The surface this binder covers has two parts: an exposed beta strand, and beside it a patch of helices with several nonpolar side chains. It belongs to a FAS1-like dehydratase domain-containing protein from an Alphaproteobacteria bacterium. The structures and binding changes I describe are all computed, not measured.

Here is the target: MSNPEAPDLTYDGMTVGDVFVDTSVTVKAESIAEFRRAIQAGAGPAAIGEGTCAPPTMAAIWTVPRVMFREWNVPVGGIHARQRWQCAKSIHAGSELRIRISLKEKFVRKERPWVVFESRLTDASGEEVASGEMTIVWPQ

And here is our starting design, a 70-residue minibinder: MEIKVEKEGDLLTITVKDGDSEKILHAKKLSKNPLIKEVEVDSNGKMFEKIKKNPKLKFRVLRILEIFLQ

The predicted pose of the binder on its target:
């Protein structure tokens, strides 16, 4: 869902190092339970660590382009080509995570504009919990 | 819709066939440290769009990745 009051995000207006999202979220036990149910979809017992920990792929909720659509008016037509995730530490229910998305790379390939957004999730002490890279062919 | 999963060591290929359409997602474990869950996922862009529009498929793919990352 786009926010009509959000500033426009344009390719020419972006500079490597720019920060587009800097916000916080509290990880709720109910959200972890809902996610676990969704990925298990009637499967047998979970083999995904403790019930109070988020499965590693749950970090995708906070690192995908959807988060940016809340903060910025992003042009339509981009192509999400690659995603990378790393989970360095367990994410527990009740955790407050800082979510920061910035421009890591900006380049032209085969006459198309490309960007790589970096997502970092840090805990209250400032230590990295998870990170991601989103590679997008930007709309022209 | 048919989903095929092929695993070769640290490489995973997920193929989704839907009629004449075939979309492929490649995943690669990046860390040899079993405590660090790090994965790189590539697609032709159409797979990510299909996942975004189809929650059932999305969670099946996420489940496959969770198992792969164990």
């Amino acid at each position: 869902m786009s926010n009509p009051e959000a500033p426009d995000l344009t390719y020419d207006g972006m500079t490597v190092g720019d920060v587009f999202v800097d916000t916080s979220v509290t990880v709720k036990a109910e959200s972890i339970a809902e996610f676990r149910r969704a990925i298990q979809a009637g499967a047998g017992p979970a083999a995904i660590g403790e019930g109070t920990c988020a499965p590693p792929t749950m970090a995708a909720i906070w690192t995908v382009p959807r988060v940016m659509f809340r903060e910025w008016n992003v042009p339509v037509g981009g192509i999400h080509a690659r995603q990378r995730w790393q989970c360095a530490k367990s994410i527990h229910a009740g955790s407050e995570l800082r979510i920061r998305i910035s421009l890591k790379e900006k380049f032209v390939r085969k006459e198309r504009p490309w960007v790589v957004f970096e997502s970092r999730l840090t805990d209250a002490s400032g230590e990295e919990v998870a990170s991601g890279e989103m590679t997008i062919v930007w709309p022209q | 819709m048919e989903i095929k999963v092929e695993k070769e060591g640290d490489l995973l290929t997920i193929t989704v066939k839907d009629g004449d359409s075939e979309k492929i997602l490649h995943a690669k474990k990046l860390s040899k440290n079993p405590l660090i869950k790090e994965v790189e996922v590539d697609s032709n862009g159409k797979m990510f769009e299909k996942i975004k529009k189809n929650p059932k498929l999305k969670f099946r793919v996420l489940r496959i990745l969770e198992i792969f990352l164990q």

The binder lays its fourth strand along the target's strand, with backbone hydrogen bonds to target Ala81, Gln83, Trp85 and Cys87. Its second helix lies across target Phe35, Ile39 and Thr57. Mutations always refer to the binder, and each trial builds on the best design so far.

We begin with Leu30Ile+Glu38Phe, which appears to disfavor binding strongly. Binder Leu30 rests against target Arg84, while Glu38 forms a salt bridge with that arginine and touches target Gln86. The mutant has no reliable pose. Losing the charge pair may matter, but we cannot separate the two mutations.

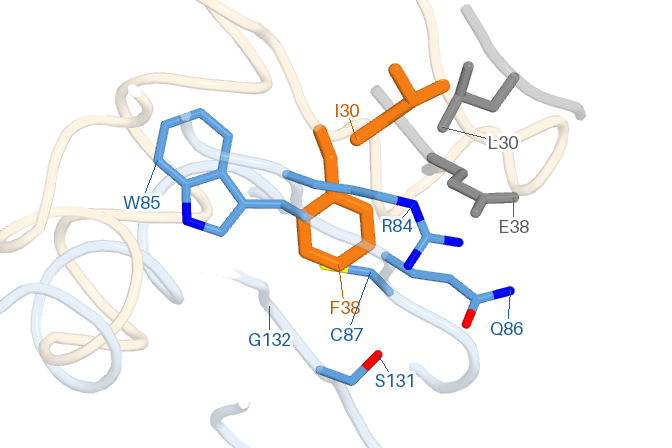
Leu30Ile+Glu38Phe overlaid on the earlier pose near target Arg84 and Gln86, with old side chains gray, new ones orange and target residues blue. Here and below, any dashes link polar atoms that lie close in one sampled model; the text counts only contacts that most of the models share.

Trial 2 is Val39Trp, and the calculation suggests much poorer binding. Binder Val39 meets target Trp85 through both backbone hydrogen bonding and side-chain contact. With tryptophan the model cannot place the binder confidently, perhaps because such a large ring crowds the paired strands.

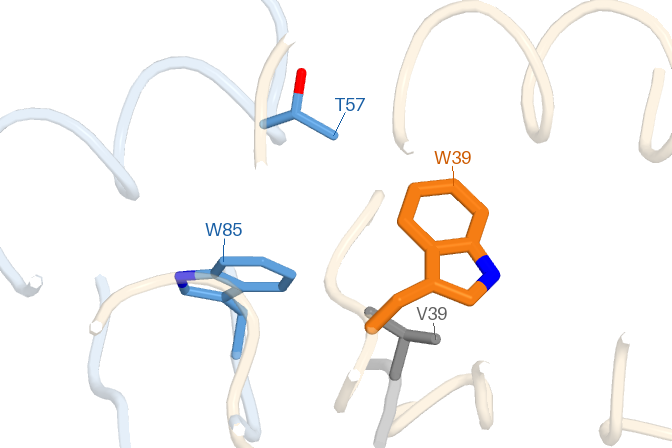
Val39Trp overlaid on the earlier pose, with target Thr57 and Trp85.

In trial 3, the Leu65Thr mutant should bind far less avidly than the best design so far. Binder Leu65 only grazes target Thr57 and Trp85, yet the pose becomes uncertain. Those contacts explain little; a polar, beta-branched residue may unsettle the second helix.

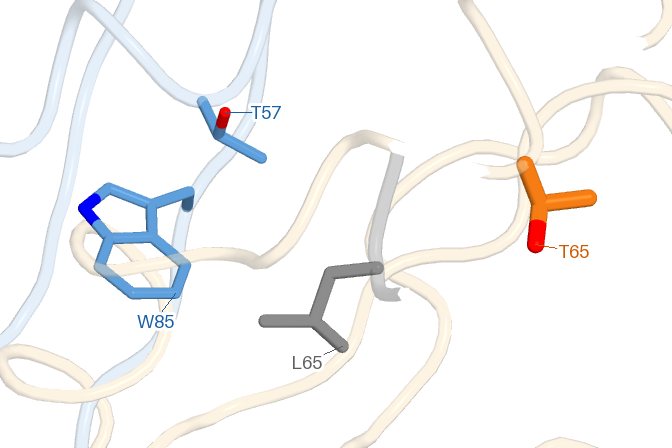
Leu65Thr overlaid on the earlier pose, with target Thr57 and Trp85.

Trial 4, Gly45Ile, presumably makes an inferior binder. The loop glycine just brushes target Ile79 and His80, and isoleucine leaves no dependable pose. The loop may need glycine's small size or backbone freedom.

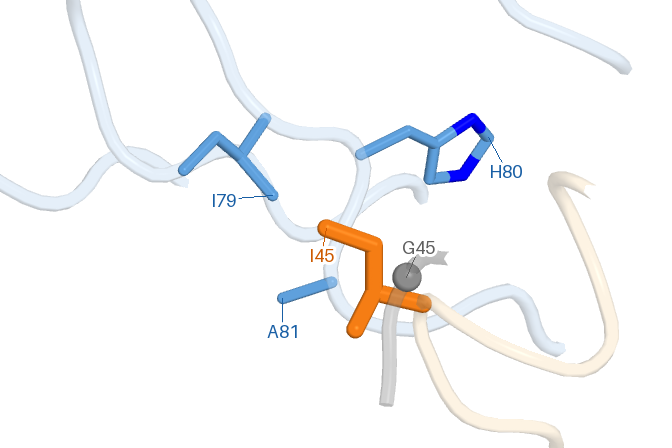
Gly45Ile beside target Ile79, His80 and Ala81.

Taken on its own, Ile36Phe in trial 5 appears to disfavor binding. Binder Ile36 sits against target Gln86, just ahead of the pairing strand. The mutant's placement is unclear, and a rigid ring may simply fit that corner less well.

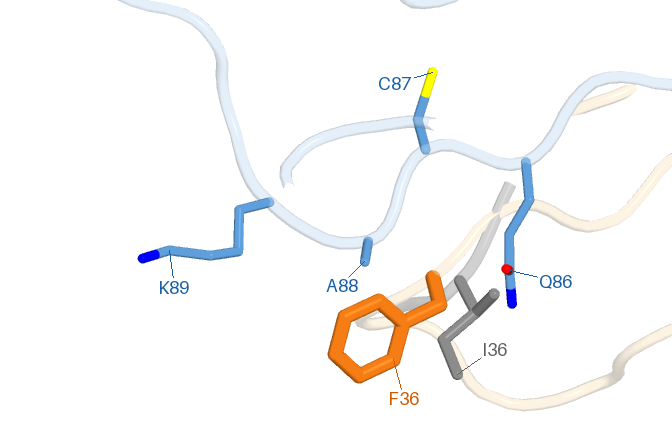
Ile36Phe overlaid on the earlier pose, with target Gln86 through Lys89.

For trial 6, Arg63Leu, the prediction is much poorer binding. From the second helix, binder Arg63 leans on target Ile39. Leucine might seem a natural partner for isoleucine, but no convincing complex emerges, so a nonpolar side chain is apparently not enough.

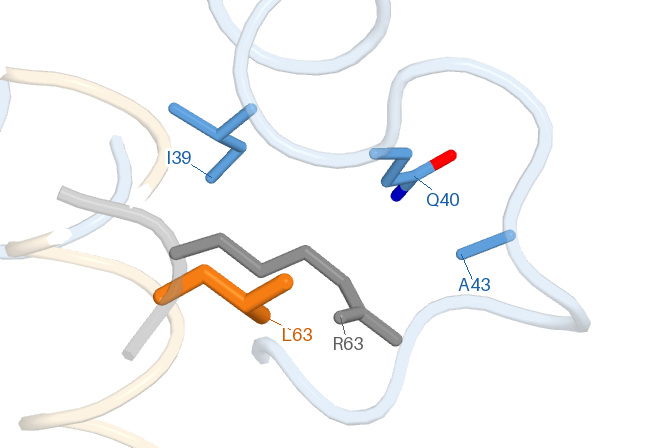
Arg63Leu overlaid on the earlier pose, with target Ile39, Gln40 and Ala43.

Trial 7 is Glu40Tyr+Gln70Asp, a mutant that should bind far less avidly. Binder Glu40 lies against target Arg82 and forms a salt bridge with it, while the terminal Gln70 skims target Ala47 and Ile48. The pose is now unresolved. Either the bulky ring or the new terminal charge could be responsible.

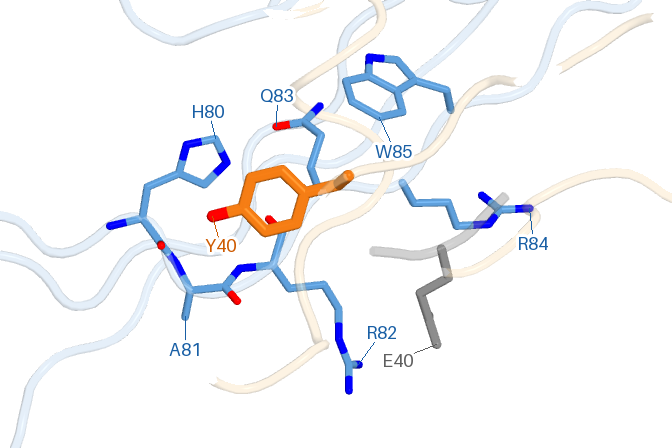
Glu40Tyr overlaid on the earlier pose, with target His80 through Trp85.

In trial 8, Glu66Val presumably makes the binder greatly inferior. Binder Glu66 nestles against target Ile48, Pro55 and Thr57, hydrogen bonding to both the backbone and side chain of Thr57. Valine's side chain can make neither bond, which plausibly explains why the model finds no secure pose.

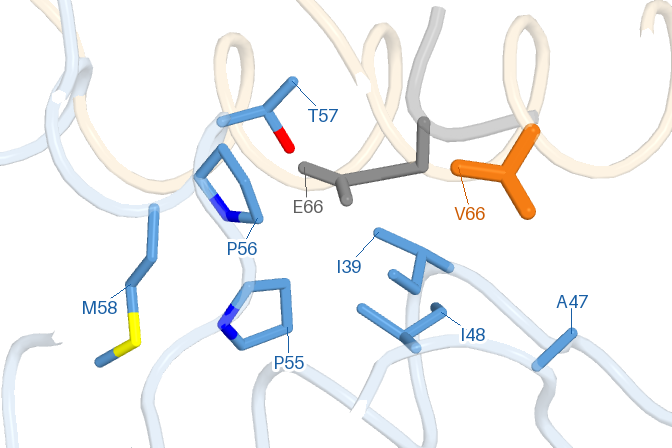
Glu66Val overlaid on the earlier pose, with target Ile48, Pro55 and Thr57.

Trial 9, Glu66Ile, appears to disfavor binding strongly. Isoleucine offers more nonpolar surface than valine, but the placement remains doubtful. Extra carbon does not seem to replace the hydrogen bonds to target Thr57.

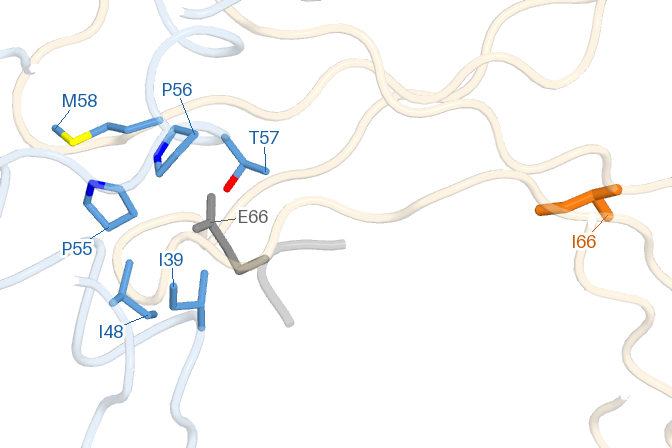
Glu66Ile overlaid on the earlier pose, with target Ile48, Pro55 and Thr57.

Modelling Phe48His+Glu66Thr in trial 10 suggests much poorer binding. Binder Phe48, in the first helix, lies over target His80 and Arg82, and histidine is smaller and more polar. Threonine can hydrogen bond but may lack the reach of Glu66. No trustworthy pose results, and either mutation could be the cause.

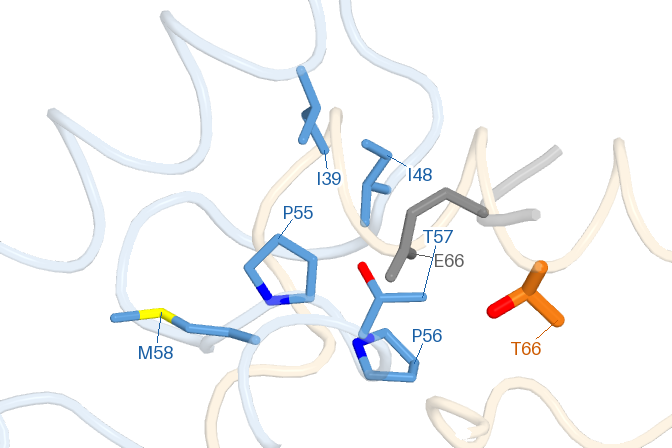
Glu66Thr overlaid on the earlier pose, with target Pro55, Pro56 and Thr57.

The Arg63Glu mutant of trial 11 should bind far less avidly. This reverses the charge of the residue touching target Ile39, and the binder finds no settled position. Together with the leucine result, it suggests that arginine's length or its positively charged tip matters.

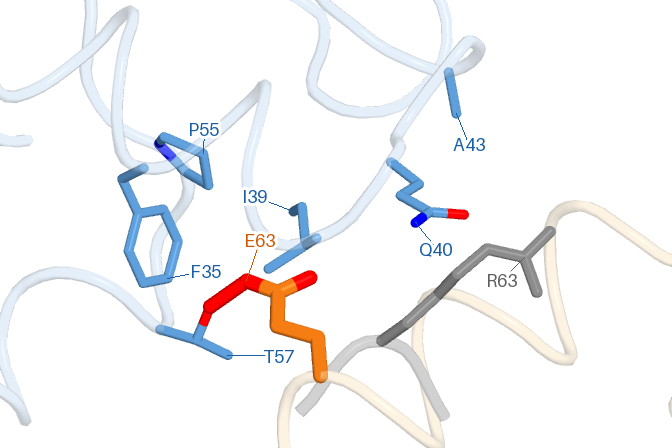
Arg63Glu among target Phe35, Ile39 and Gln40.

In trial 12, Glu40Ile+Val41Ile presumably makes the binder greatly superior, and we carry both mutations forward. Binder Ile40 still touches target Arg82 but gives up the salt bridge. Binder Ile41 keeps the backbone hydrogen bond to target Gln83 while losing valine's contact with Trp85. Elsewhere, binder Leu30 eases away from target Arg84, and Asp42 fits less closely against Arg82, though its salt bridge survives.

These losses hardly explain a gain. Isoleucine favors beta structure more than glutamate does, so the strand may be better prepared for pairing, but we cannot credit either mutation alone.

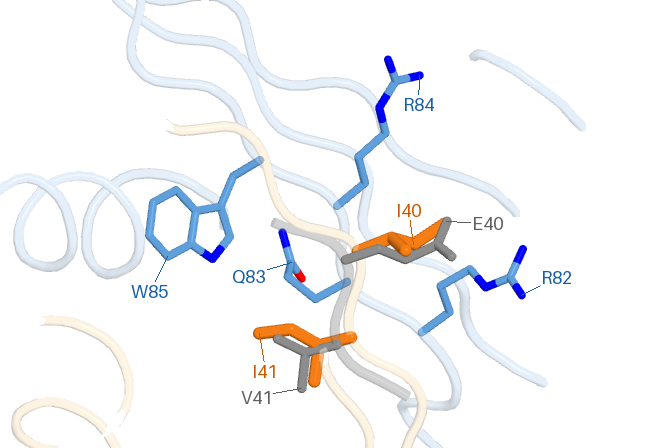
Glu40Ile+Val41Ile alongside target Arg82 through Trp85.

Trial 13, Ile36Leu+Phe59Ile, appears to disfavor binding strongly. Binder Ile36 contacts target Gln86, and Phe59 covers target Phe35, Ala38 and Ile39. The mutant cannot be placed with confidence. Isoleucine may cover that nonpolar patch less fully than a ring, although the loop mutation could also contribute.

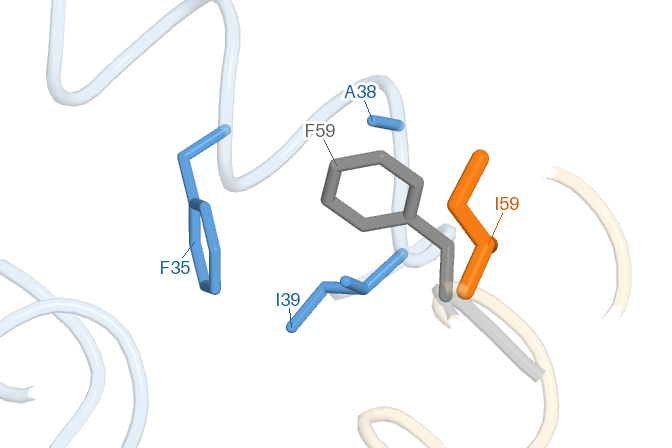
Phe59Ile facing target Phe35, Ala38 and Ile39.

For Leu69Ser+Gln70Leu in trial 14, the calculation suggests much poorer binding. Binder Leu69 has only a glancing contact with target Thr57, as Gln70 does with target Ala47 and Ile48. Such light contacts do not account for the loss of a reliable pose.

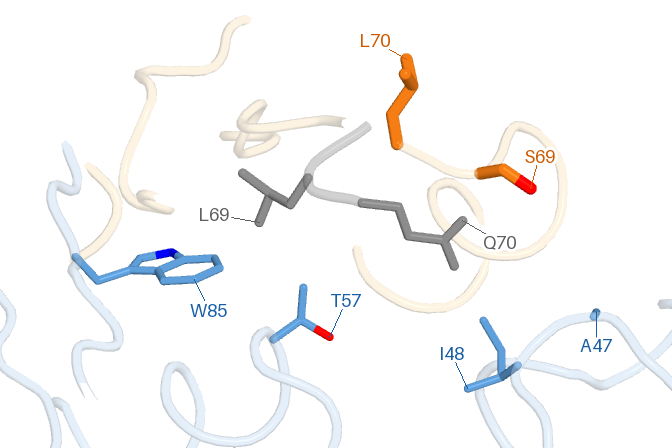
Leu69Ser+Gln70Leu overlaid on the earlier pose, with target Ala47, Ile48, Thr57 and Trp85.

In trial 15, the Leu30Tyr mutant should bind far less avidly than the best design so far. Binder Leu30 by now only grazes target Arg84, and tyrosine makes no consistent target contact. That small difference leaves the large effect unexplained.

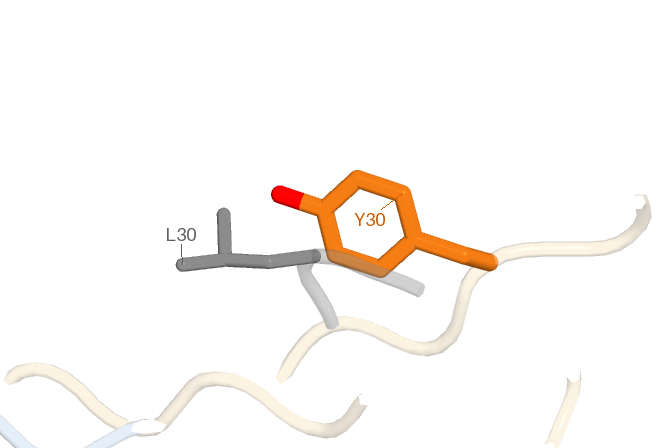
Leu30Tyr with the old binder overlaid on the new pose and no target residue close enough to draw.

Trial 16, Arg63Val+Glu66Val, presumably makes a far inferior binder. In the current design, binder Arg63 touches target Ile39 and hydrogen bonds to the backbone of target Ala41, while Glu66 holds target Thr57. Valine side chains can supply none of these hydrogen bonds, and the pose is uncertain, as it was with Glu66Val alone.

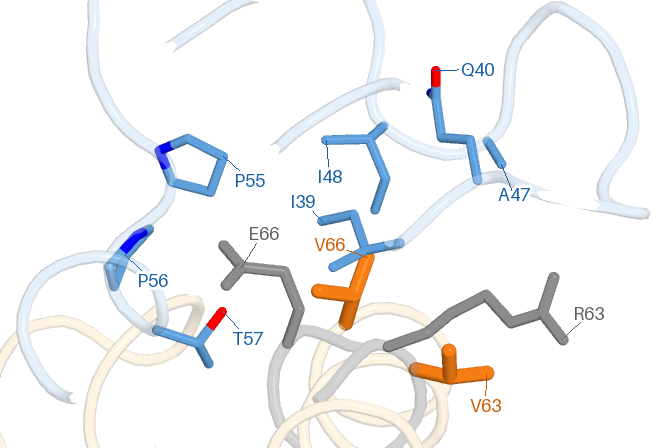
Arg63Val+Glu66Val overlaid on the earlier pose, with target Ile39, Pro55 and Thr57.

Taken on its own, Glu49Thr in trial 17 appears to disfavor binding strongly. Binder Glu49 reaches from the first helix to hydrogen bond with the backbone of target His80. The mutant has no clear placement; threonine may be too short for that bond, and it suits helices less well.

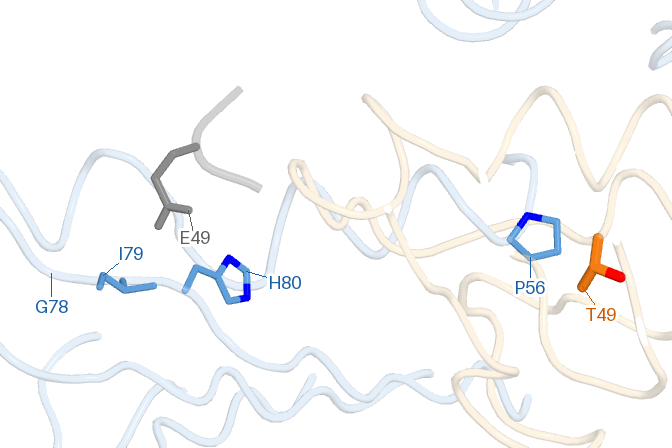
Glu49Thr overlaid on the earlier pose, with target Gly78, Ile79 and His80.

For trial 18, Asp42Pro, the prediction is much poorer binding. Binder Asp42 forms a salt bridge with target Arg82. Proline removes the charge and a backbone hydrogen donor, and tends to distort strands. Any of these could explain why no dependable complex emerges.

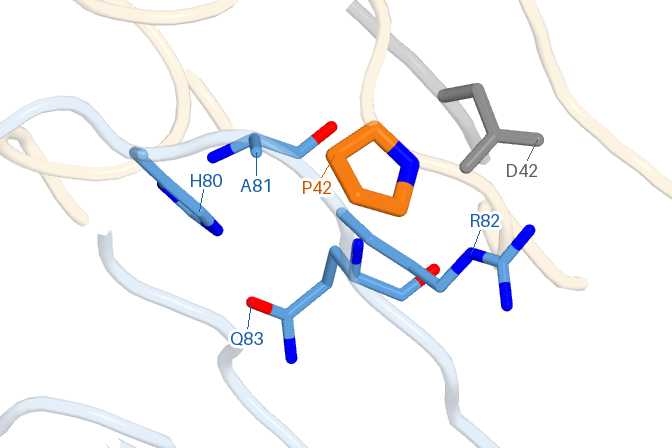
Asp42Pro overlaid on the earlier pose, with target His80 through Gln83.

The Asn44Ser mutant of trial 19 should bind more avidly than the best design so far, and we keep it. Neither residue makes a lasting target contact from this position at the strand's end. Binder Ile41, however, gains contact with target Trp85, so the benefit may be indirect, through a shift in how the strand sits.

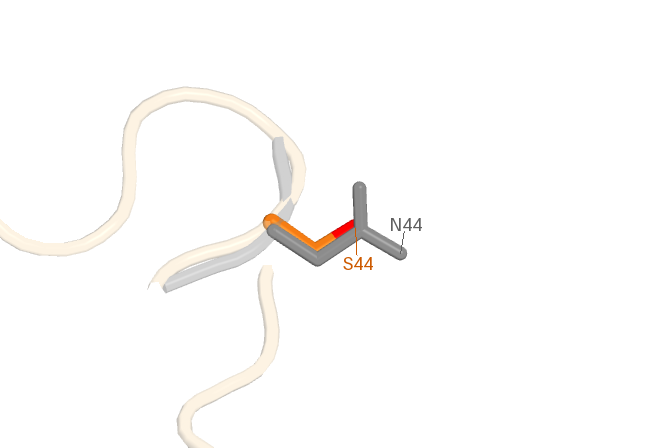
Asn44Ser, with no target residue close enough to draw.

The overall best design therefore carries Glu40Ile+Val41Ile+Asn44Ser. Its modelled interface is confident, and it is predicted to bind far better than the start.

Here is its sequence: MEIKVEKEGDLLTITVKDGDSEKILHAKKLSKNPLIKEVIIDSSGKMFEKIKKNPKLKFRVLRILEIFLQ

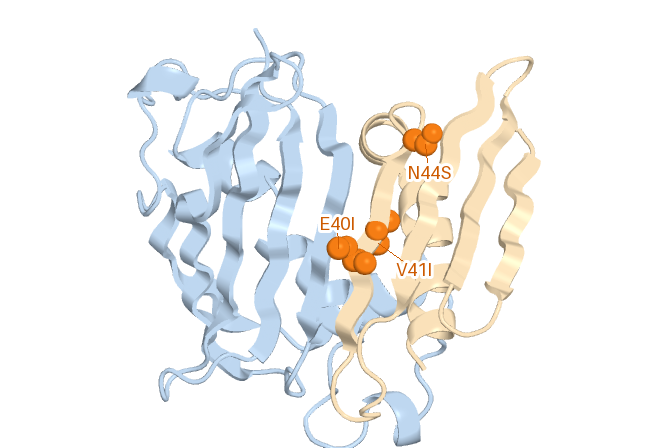
The final complex, with the target pale blue, the binder pale orange and side chains that differ from the start as orange spheres.

So what does this target want? The predictions favor a binder strand whose residues 37, 39, 41 and 43 pair with the backbone of target Cys87, Trp85, Gln83 and Ala81. They favor beta-branched, nonpolar side chains at binder positions 39 to 41, with Val39 and Ile41 against target Trp85 and Ile40 against target Arg82 and Arg84. Binder Glu38 and Asp42 supply the salt bridges to those arginines.

Around the strand, the favored design keeps its own Leu30, Ile36 and Gly45, with a small serine at 44. Its aromatic Phe48 covers target His80 and Arg82, and its Phe59 joins Leu62 against target Phe35, though both rings were only replaced alongside other mutations. Long, charged side chains appear to provide the anchors: binder Glu49 at target His80, Arg63 at target Ile39, and Glu66 at target Thr57.

The predictions argue against shortening those anchors or making them nonpolar, against large rings at binder positions 30, 36 and 39, and against proline in the pairing strand. They also favor keeping binder Leu65, however little of the target it touches.